# Fitting a minibinder to an archaeal histone-fold protein

The surface this binder covers is mostly helical, a stretch of nonpolar side chains interspersed with charged and polar ones. It belongs to a transcription factor CBF/NF-Y/archaeal histone domain-containing protein from Archaea, and the sequence here may be just one domain.

Target: MVGRVLSLFDMDRFLRNAGAERVGEDASIKLCQLLEDSAEEVIAKAKVLARHAGRNNVIREDIVLAANLLYAL

Starting binder, a helical design of 85 residues: PLSEESIRLLAVADALRYNVPEVIEILREELSEEQALAVVERLAESFADRYLERFGDEPGAEEFAERYLREVRRRLRRYARRSRR

Backbone model:
Amino acid sequence: MVGRVLSLFDMDRFLRNAGAERVGEDASIKLCQLLEDSAEEVIAKAKVLARHAGRNNVIREDIVLAANLLYAL
Amino acid sequence: PLSEESIRLLAVADALRYNVPEVIEILREELSEEQALAVVERLAESFADRYLERFGDEPGAEEFAERYLREVRRRLRRYARRSRR
């Protein structure tokens, strides 16, 4: 089983649409890993923000603020 | 409350925004800079489209998606300027 975030994205489709019909598997794997690692960081920060607001669930604003804080720093 | 899938979509979209140079460098192993820039832009457009499919009924959704794309495009231009030195 492959627990990939990339099941939410059509990476192969994007690469074809950009004229890169056969980007190597190594590049695709690196890209998936990079985005998965960074997404986990955003989610972790969003969870902290939800707790500061007295909530146990993440809302859209938590993710937006988490991303903005990472962007500004 | 957001579904887990929606949380992941938003987080991956933001991960792209933060990692524009790193994504381009990976793609440049097999693509020209121009092709890599285009791939990143199309990826961001796909994320914006999926966002609007899920949240397009909410007030401000189109403006949010446009702001996201504007920010990614700005980072792409910044990268392109730097790489031409």
């Amino acid at each position: 089983m492959v627990g990939r975030v990339l099941s939410l994205f059509d990476m192969d489709r994007f690469l074809r649409n950009a004229g890169a019909e056969r980007v190597g598997e190594d590049a695709s794997i690196k890209l998936c890993q990079l985005l998965e690692d960074s997404a986990e960081e955003v989610i972790a920060k969003a969870k902290v923000l939800a707790r500061h607001a007295g909530r146990n669930n993440v809302i859209r604003e938590d993710i937006v603020l988490a991303a903005n804080l990472l962007y500004a720093l | 409350p957001l579904s887990e899938e929606s949380i992941r979509l938003l987080a991956v979209a933001d991960a792209l925004r933060y990692n524009v140079p790193e994504v381009i460098e990976i793609l440049r192993e097999e693509l020209s800079e121009e092709q890599a820039l285009a791939v990143v832009e199309r990826l961001a457009e796909s994320f914006a489209d999926r966002y609007l499919e899920r949240f397009g009924d909410e007030p401000g959704a189109e403006e949010f998606a446009e702001r996201y794309l504007r920010e990614v495009r700005r980072r792409l231009r910044r990268y392109a300027r730097r790489s031409r030195r």

All structures and binding effects here are computed, not measured. Each mutant is made from the baseline, the best design so far, and compared with it. Mutations are always in the binder.

## Helix 2 and the nonpolar face of helix 1

Problem: What's the likely effect of R42->V, in helix 2?

Solution: Likely no real change in predicted binding. Arginine rests against target N17 and A18, while the shorter valine reaches only A18. The N17 contact appears dispensable, and the baseline stays.

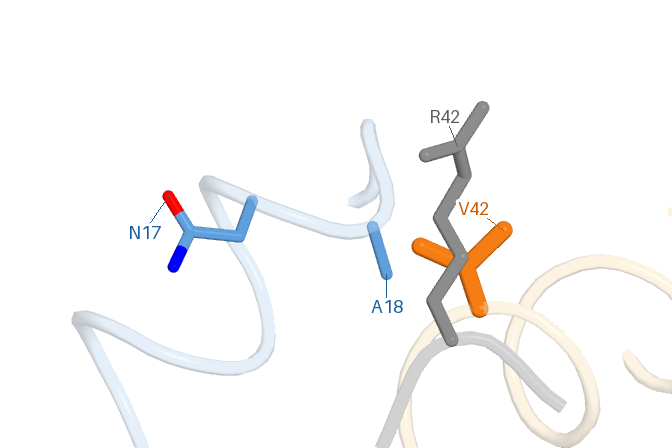
R42->V beside target N17 and A18, with the old side chain gray, the new one orange and target residues blue. Throughout, dashed lines are the polar contacts of just the one model drawn; the text goes by what most predictions agree on, which may be fewer bonds.

Problem: Is A15->Q, in helix 1, an improvement over the baseline?

Solution: No, it's a predicted step backward. Alanine nestles against target L35, S38 and A39. Glutamine leaves L35, reaches V42 and hydrogen-bonds to S38 and Y71, while binder N19 loses its own bond to S38. The new bonds probably cannot make up for disturbing a close fit, so alanine stays.

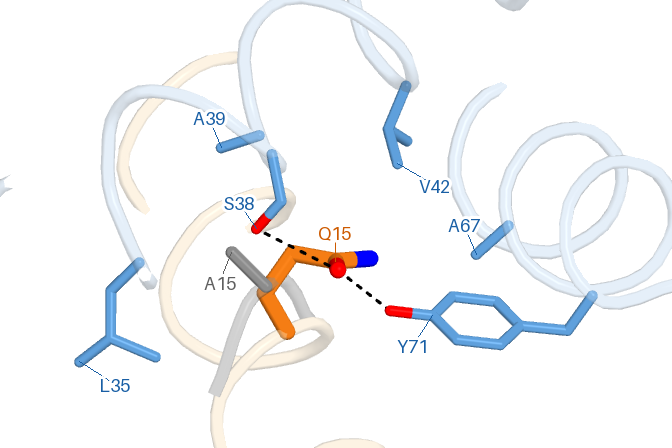
A15->Q among target L35, S38, A39, V42 and Y71.

Problem: Do P1->I, at the N-terminus, and A11->R, in helix 1, together do anything to binding?

Solution: Yes, they are predicted to weaken it greatly, and both are dropped. In the baseline, P1 only grazes target N57, whereas A11 sits against target A39, V42 and I43. The mutant cannot be placed reliably on the target. A long, charged arginine in that nonpolar site is the likelier culprit, but the pair does not separate the two effects.

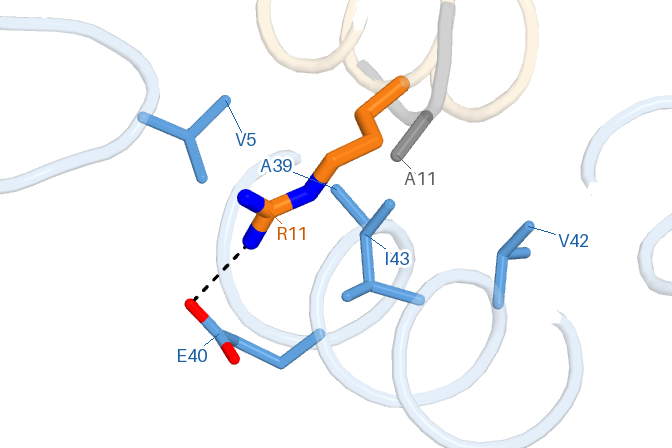
A11->R with target A39, E40, V42 and I43.

## Around target K30, R60 and the N-terminus

Problem: Would I26->T in helix 1, with E58->Y in the loop after helix 2, be a step backward?

Solution: No, the prediction is more like standing still. I26 lies against target A27, K30, L31 and L34, of which threonine keeps only K30. Tyrosine replaces the salt bridge to target R60 with packing. Binder N19 also loses its contacts, while binder E30 gains target A27. The contacts don't explain why these losses cost so little. Neither mutation is kept.

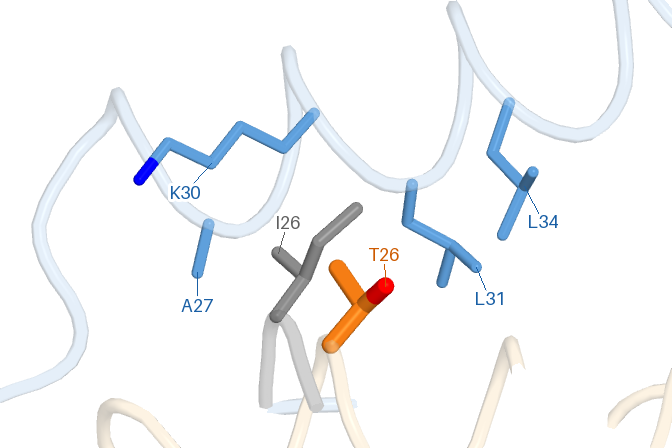
I26->T with target A27, K30, L31 and L34.

Problem: Is binding better after L10->E, in helix 1, or not?

Solution: Not better; it is predicted to be unchanged. Leucine touches target R60 and I63, and glutamate trades that packing for a salt bridge to R60. The two plausibly offset each other, and leucine remains.

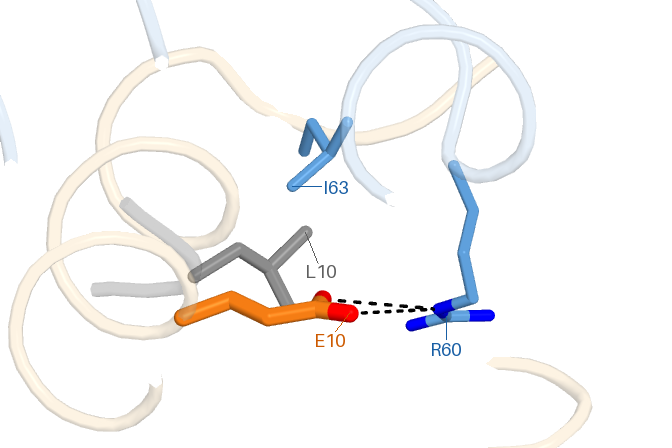
L10->E beside target R60 and I63.

Problem: What's the likely effect of the loop mutation E58->D?

Solution: Little or none is expected. Aspartate is shorter but still negative, and it preserves the salt bridge to target R60. Either acid seems to serve, and the baseline keeps E58.

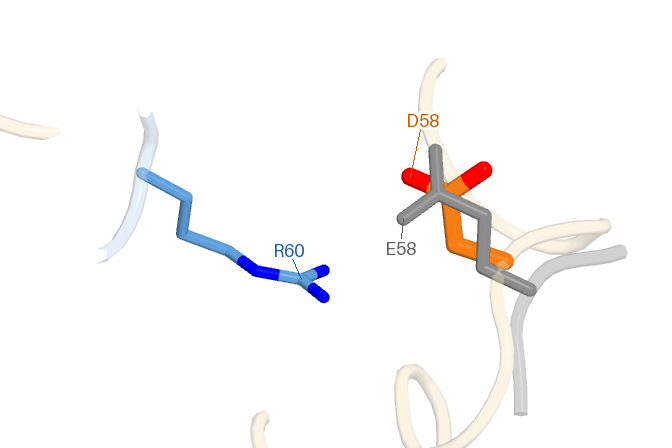
E58->D beside target R60.

Problem: Does E5->M, early in helix 1, improve on the baseline?

Solution: No, it's modelled as on par. Glutamate has no consistent partner on the target, while methionine reaches target V5. That added nonpolar contact apparently offers little, and it is not carried forward.

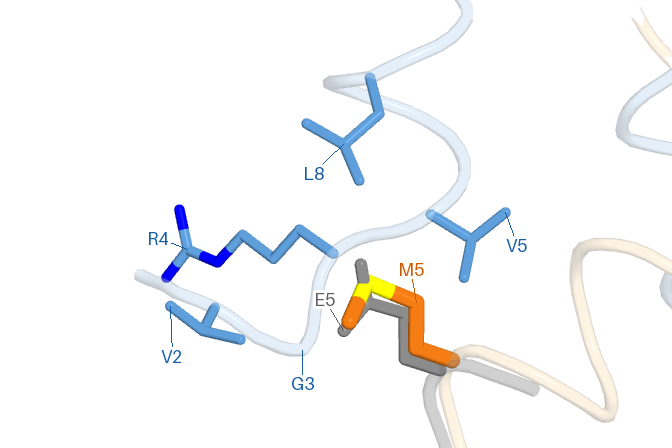
E5->M near target V2, R4, V5 and L8.

Problem: Does E29->V, late in helix 1, do anything to binding at all?

Solution: Not really, it's predicted to be neutral. The salt bridge to target K30 disappears, and valine finds no lasting contact. Salt bridges open to water often contribute little, which may be the case here. The baseline stands.

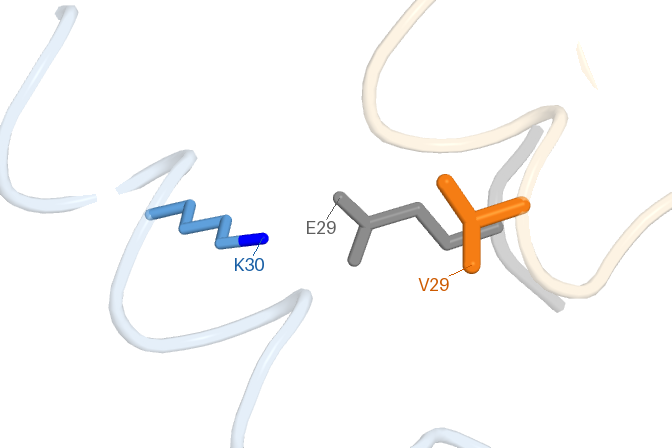
E29->V beside target K30.

## Helix 2 and the first turns of helix 1

Problem: Would F47->L, in helix 2, be a step backward for this binder?

Solution: No, it's a predicted step forward, and L47 joins the baseline. Neither side chain holds a consistent target contact in this comparison. Elsewhere, binder R8 gains a salt bridge to target E36 and binder R50 a hydrogen bond to the backbone of target V5, while binder L10 and Y51 stop packing against target R60. The benefit may be indirect, with the smaller leucine letting the helices settle differently.

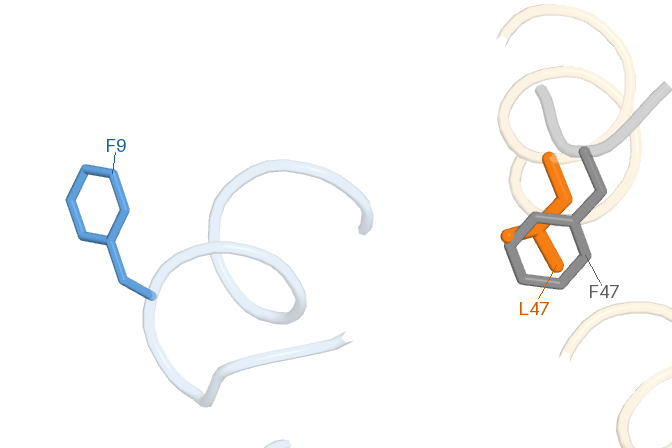
F47->L with target F9.

Problem: Is binding better after R8->A, in helix 1, or not?

Solution: Better, yes, by prediction, and A8 is carried forward. Arginine forms salt bridges with target E36 and E40, hydrogen-bonds to the G3 backbone and touches G3, V5 and I43. Alanine instead lies against target M1, V2 and V5. Binder L2 gains a backbone hydrogen bond with target V58, binder E4 meets target M1, and binder E5 pairs with target R4. A small side chain seems to let the target's N-terminus close in, outweighing the lost salt bridges.

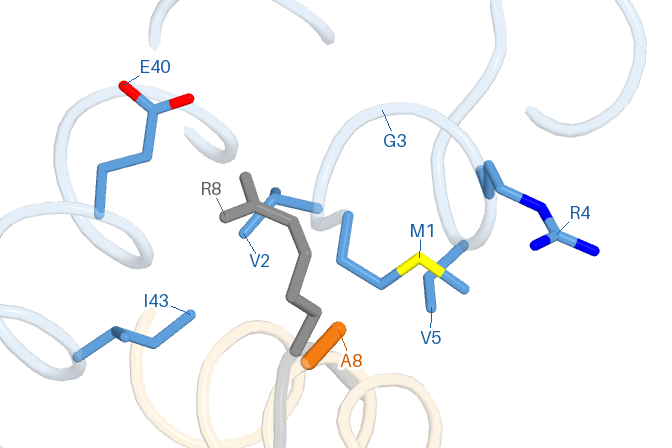
R8->A among target M1, V2, G3, V5, E40 and I43.

Problem: What's the likely effect of I7->L, in helix 1?

Solution: A loss in binding is predicted, so isoleucine stays. Both isomers touch target I43, V58 and I63, and the mutant even adds contacts elsewhere, so the contacts don't explain the loss. Isoleucine's branching near the backbone may simply fit better.

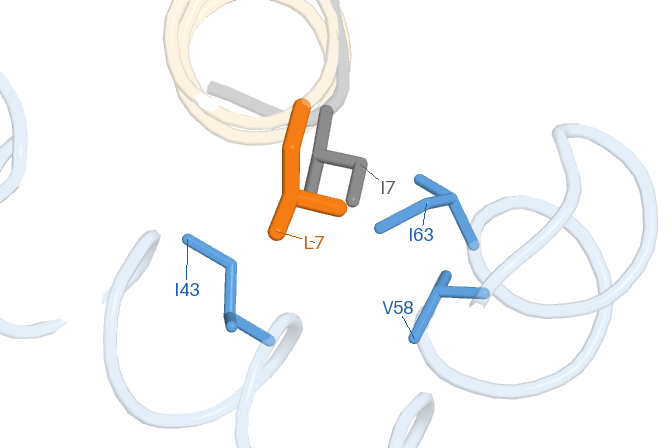
I7->L with target I43, V58 and I63.

## Target R60 and the helix around A39

Problem: Is E58->Y on its own an improvement over the present baseline?

Solution: No, it's a computed step backward and is dropped. Tyrosine again leans on target R60 in place of the salt bridge. The recently gained contacts of binder L2, E5 and A8 with target V58, R4 and M1, respectively, also go. The same mutation is modelled as neutral alongside I26->T on the starting design, so its cost seems to depend on context.

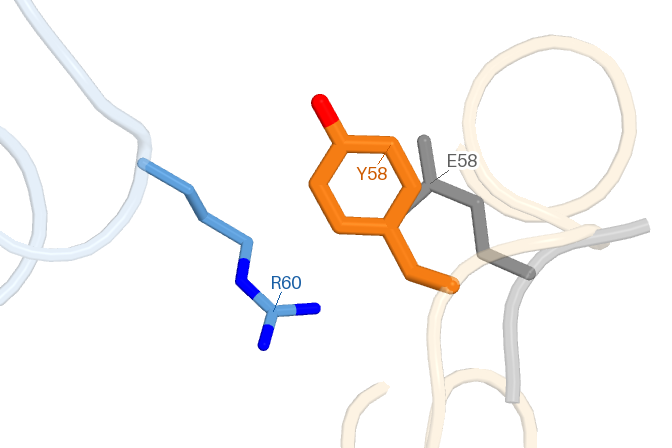
E58->Y beside target R60.

Problem: Does A11->Q, in helix 1, do anything to binding at all?

Solution: Yes, it sharply weakens predicted binding, and alanine stays. Glutamine touches target A39 and hydrogen-bonds to its backbone, but gives up alanine's contacts with V42 and I43. The binder's N-terminus also loses contacts with target N57 and V58. Together with the mutant carrying A11->R, this suggests a site with no room for a long polar side chain.

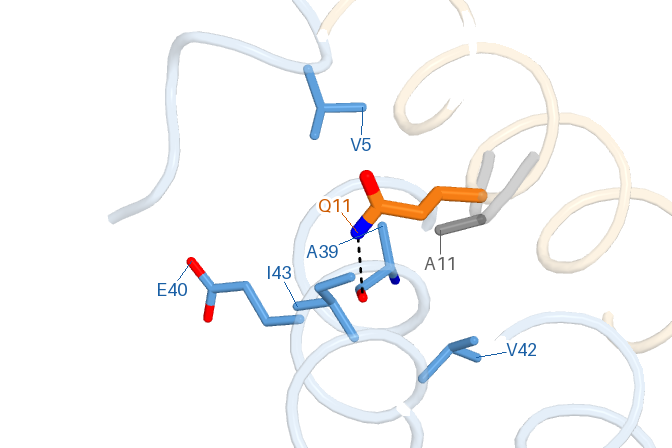
A11->Q with target A39, E40, V42 and I43.

Problem: Would F55->L, in helix 2, set this binder back?

Solution: No, it is expected to stand still, and the baseline keeps F55. Phenylalanine only brushes target R60, and leucine has no regular partner. Binder E58 loses its salt bridge to R60, while binder L10 and F64 gain packing there, which may compensate.

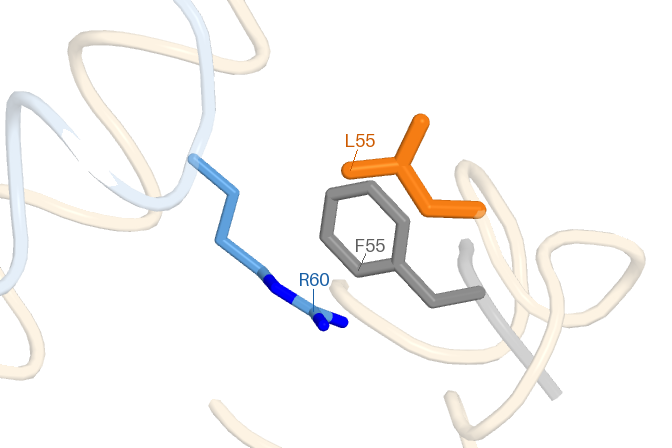
F55->L near target R60.

Problem: Is binding better after E4->I and N19->M, both in helix 1, or not?

Solution: No, it's predicted to be far worse, and neither is kept. Isoleucine loses the contact E4 makes with target M1. Methionine still touches target L34 but lacks asparagine's hydrogen bond to S38. The backbone bond between binder L2 and target V58 goes too. Either mutation, or both, could be responsible.

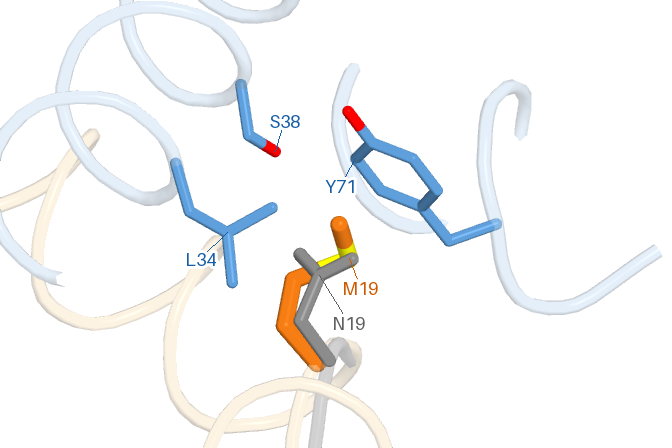
N19->M with target L34, S38 and Y71.

Problem: What's the likely effect of E58->R, in the loop?

Solution: Binding is predicted to weaken, so E58 remains. A positive charge now sits near target R60 where the salt bridge was, and binder E5 loses its pairing with target R4. Repulsion is a reasonable explanation, consistent with aspartate being tolerated here.

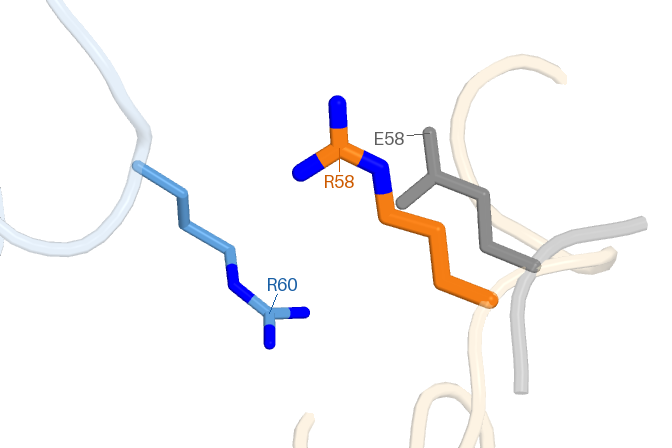
E58->R beside target R60.

## The patch around target F14 and L15

Problem: Is L43->M, in helix 2, an improvement over the baseline?

Solution: Yes, a predicted improvement, and M43 enters the baseline. Leucine touches target F14, while methionine reaches both F14 and M11. Its longer, flexible chain probably fills this nonpolar patch better, even though binder V39 and R42 lose target A18 and binder E5 loses target R4.

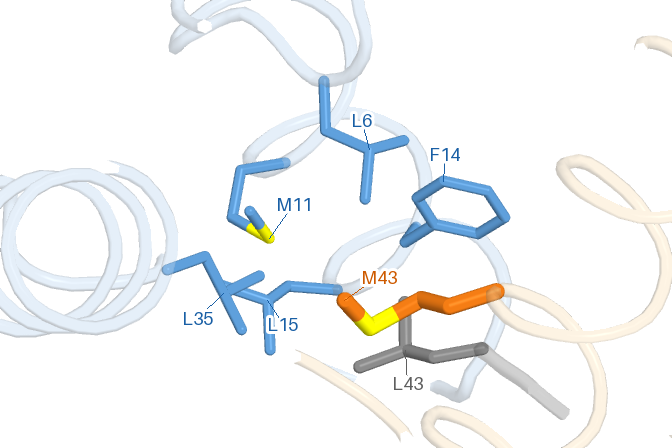
L43->M among target L6, M11, F14, L15 and L35.

Problem: Do L27->A and E30->V, late in helix 1, together do anything to binding?

Solution: Yes, they strengthen it in the prediction, and both are kept. L27 rests on target L15 and L31, whereas alanine just skims L15. E30 only grazes target R22, V23, G24 and A27, whereas valine settles against L15, A20 and A27. Binder L31 and V39 also gain target G19 and F14, respectively. Alanine may make room for valine to cover this nonpolar surface, but the credit belongs to the pair.

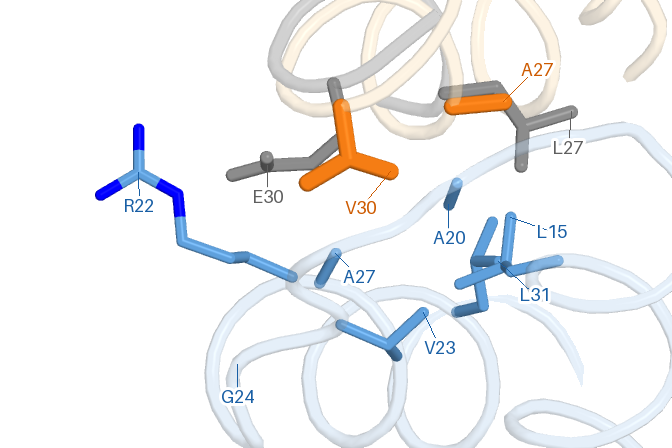
L27->A and E30->V with target L15, A20, V23, A27 and L31.

## The whole interface

The best design combines R8->A, L27->A, E30->V, L43->M and F47->L. It is predicted to bind far better than the starting design, and its interface is modelled with confidence.

Final binder: PLSEESIALLAVADALRYNVPEVIEIAREVLSEEQALAVVERMAESLADRYLERFGDEPGAEEFAERYLREVRRRLRRYARRSRR

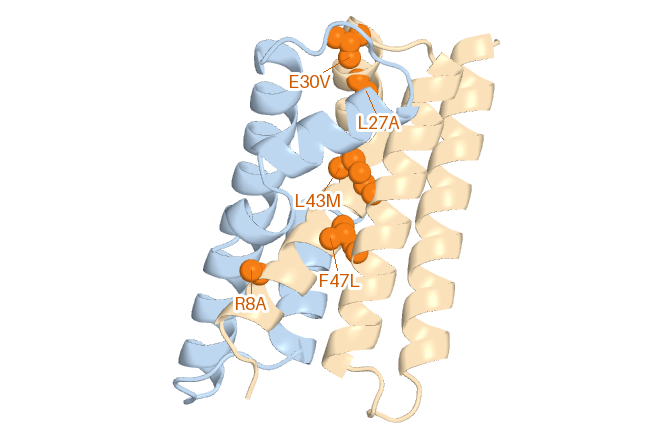
The final complex, with the target pale blue, the binder pale orange and side chains that differ from the start as orange spheres.

The predictions favor small side chains where helix 1 lies close to the target: alanine at binder position 8 against target M1 and V2, at 11 against A39, V42 and I43, and at 15 against L35, S38 and A39. Around them, nonpolar shape matters. The binder is predicted to do best with isoleucine at 7, methionine at 43, the A27 and V30 pair, and leucine at 47, which touches target L6 in the final complex.

Among polar positions, the predictions favor an acid at binder 58, facing target R60, although that salt bridge is not always needed. They also favor keeping binder E4 and N19, which are tested only together. Changes at binder 5, 10, 29, 42 and 55 make little difference in the forms tried. The things to avoid are a positive charge at 58 and long polar side chains at 8, 11 or 15, even when they offer extra hydrogen bonds or salt bridges.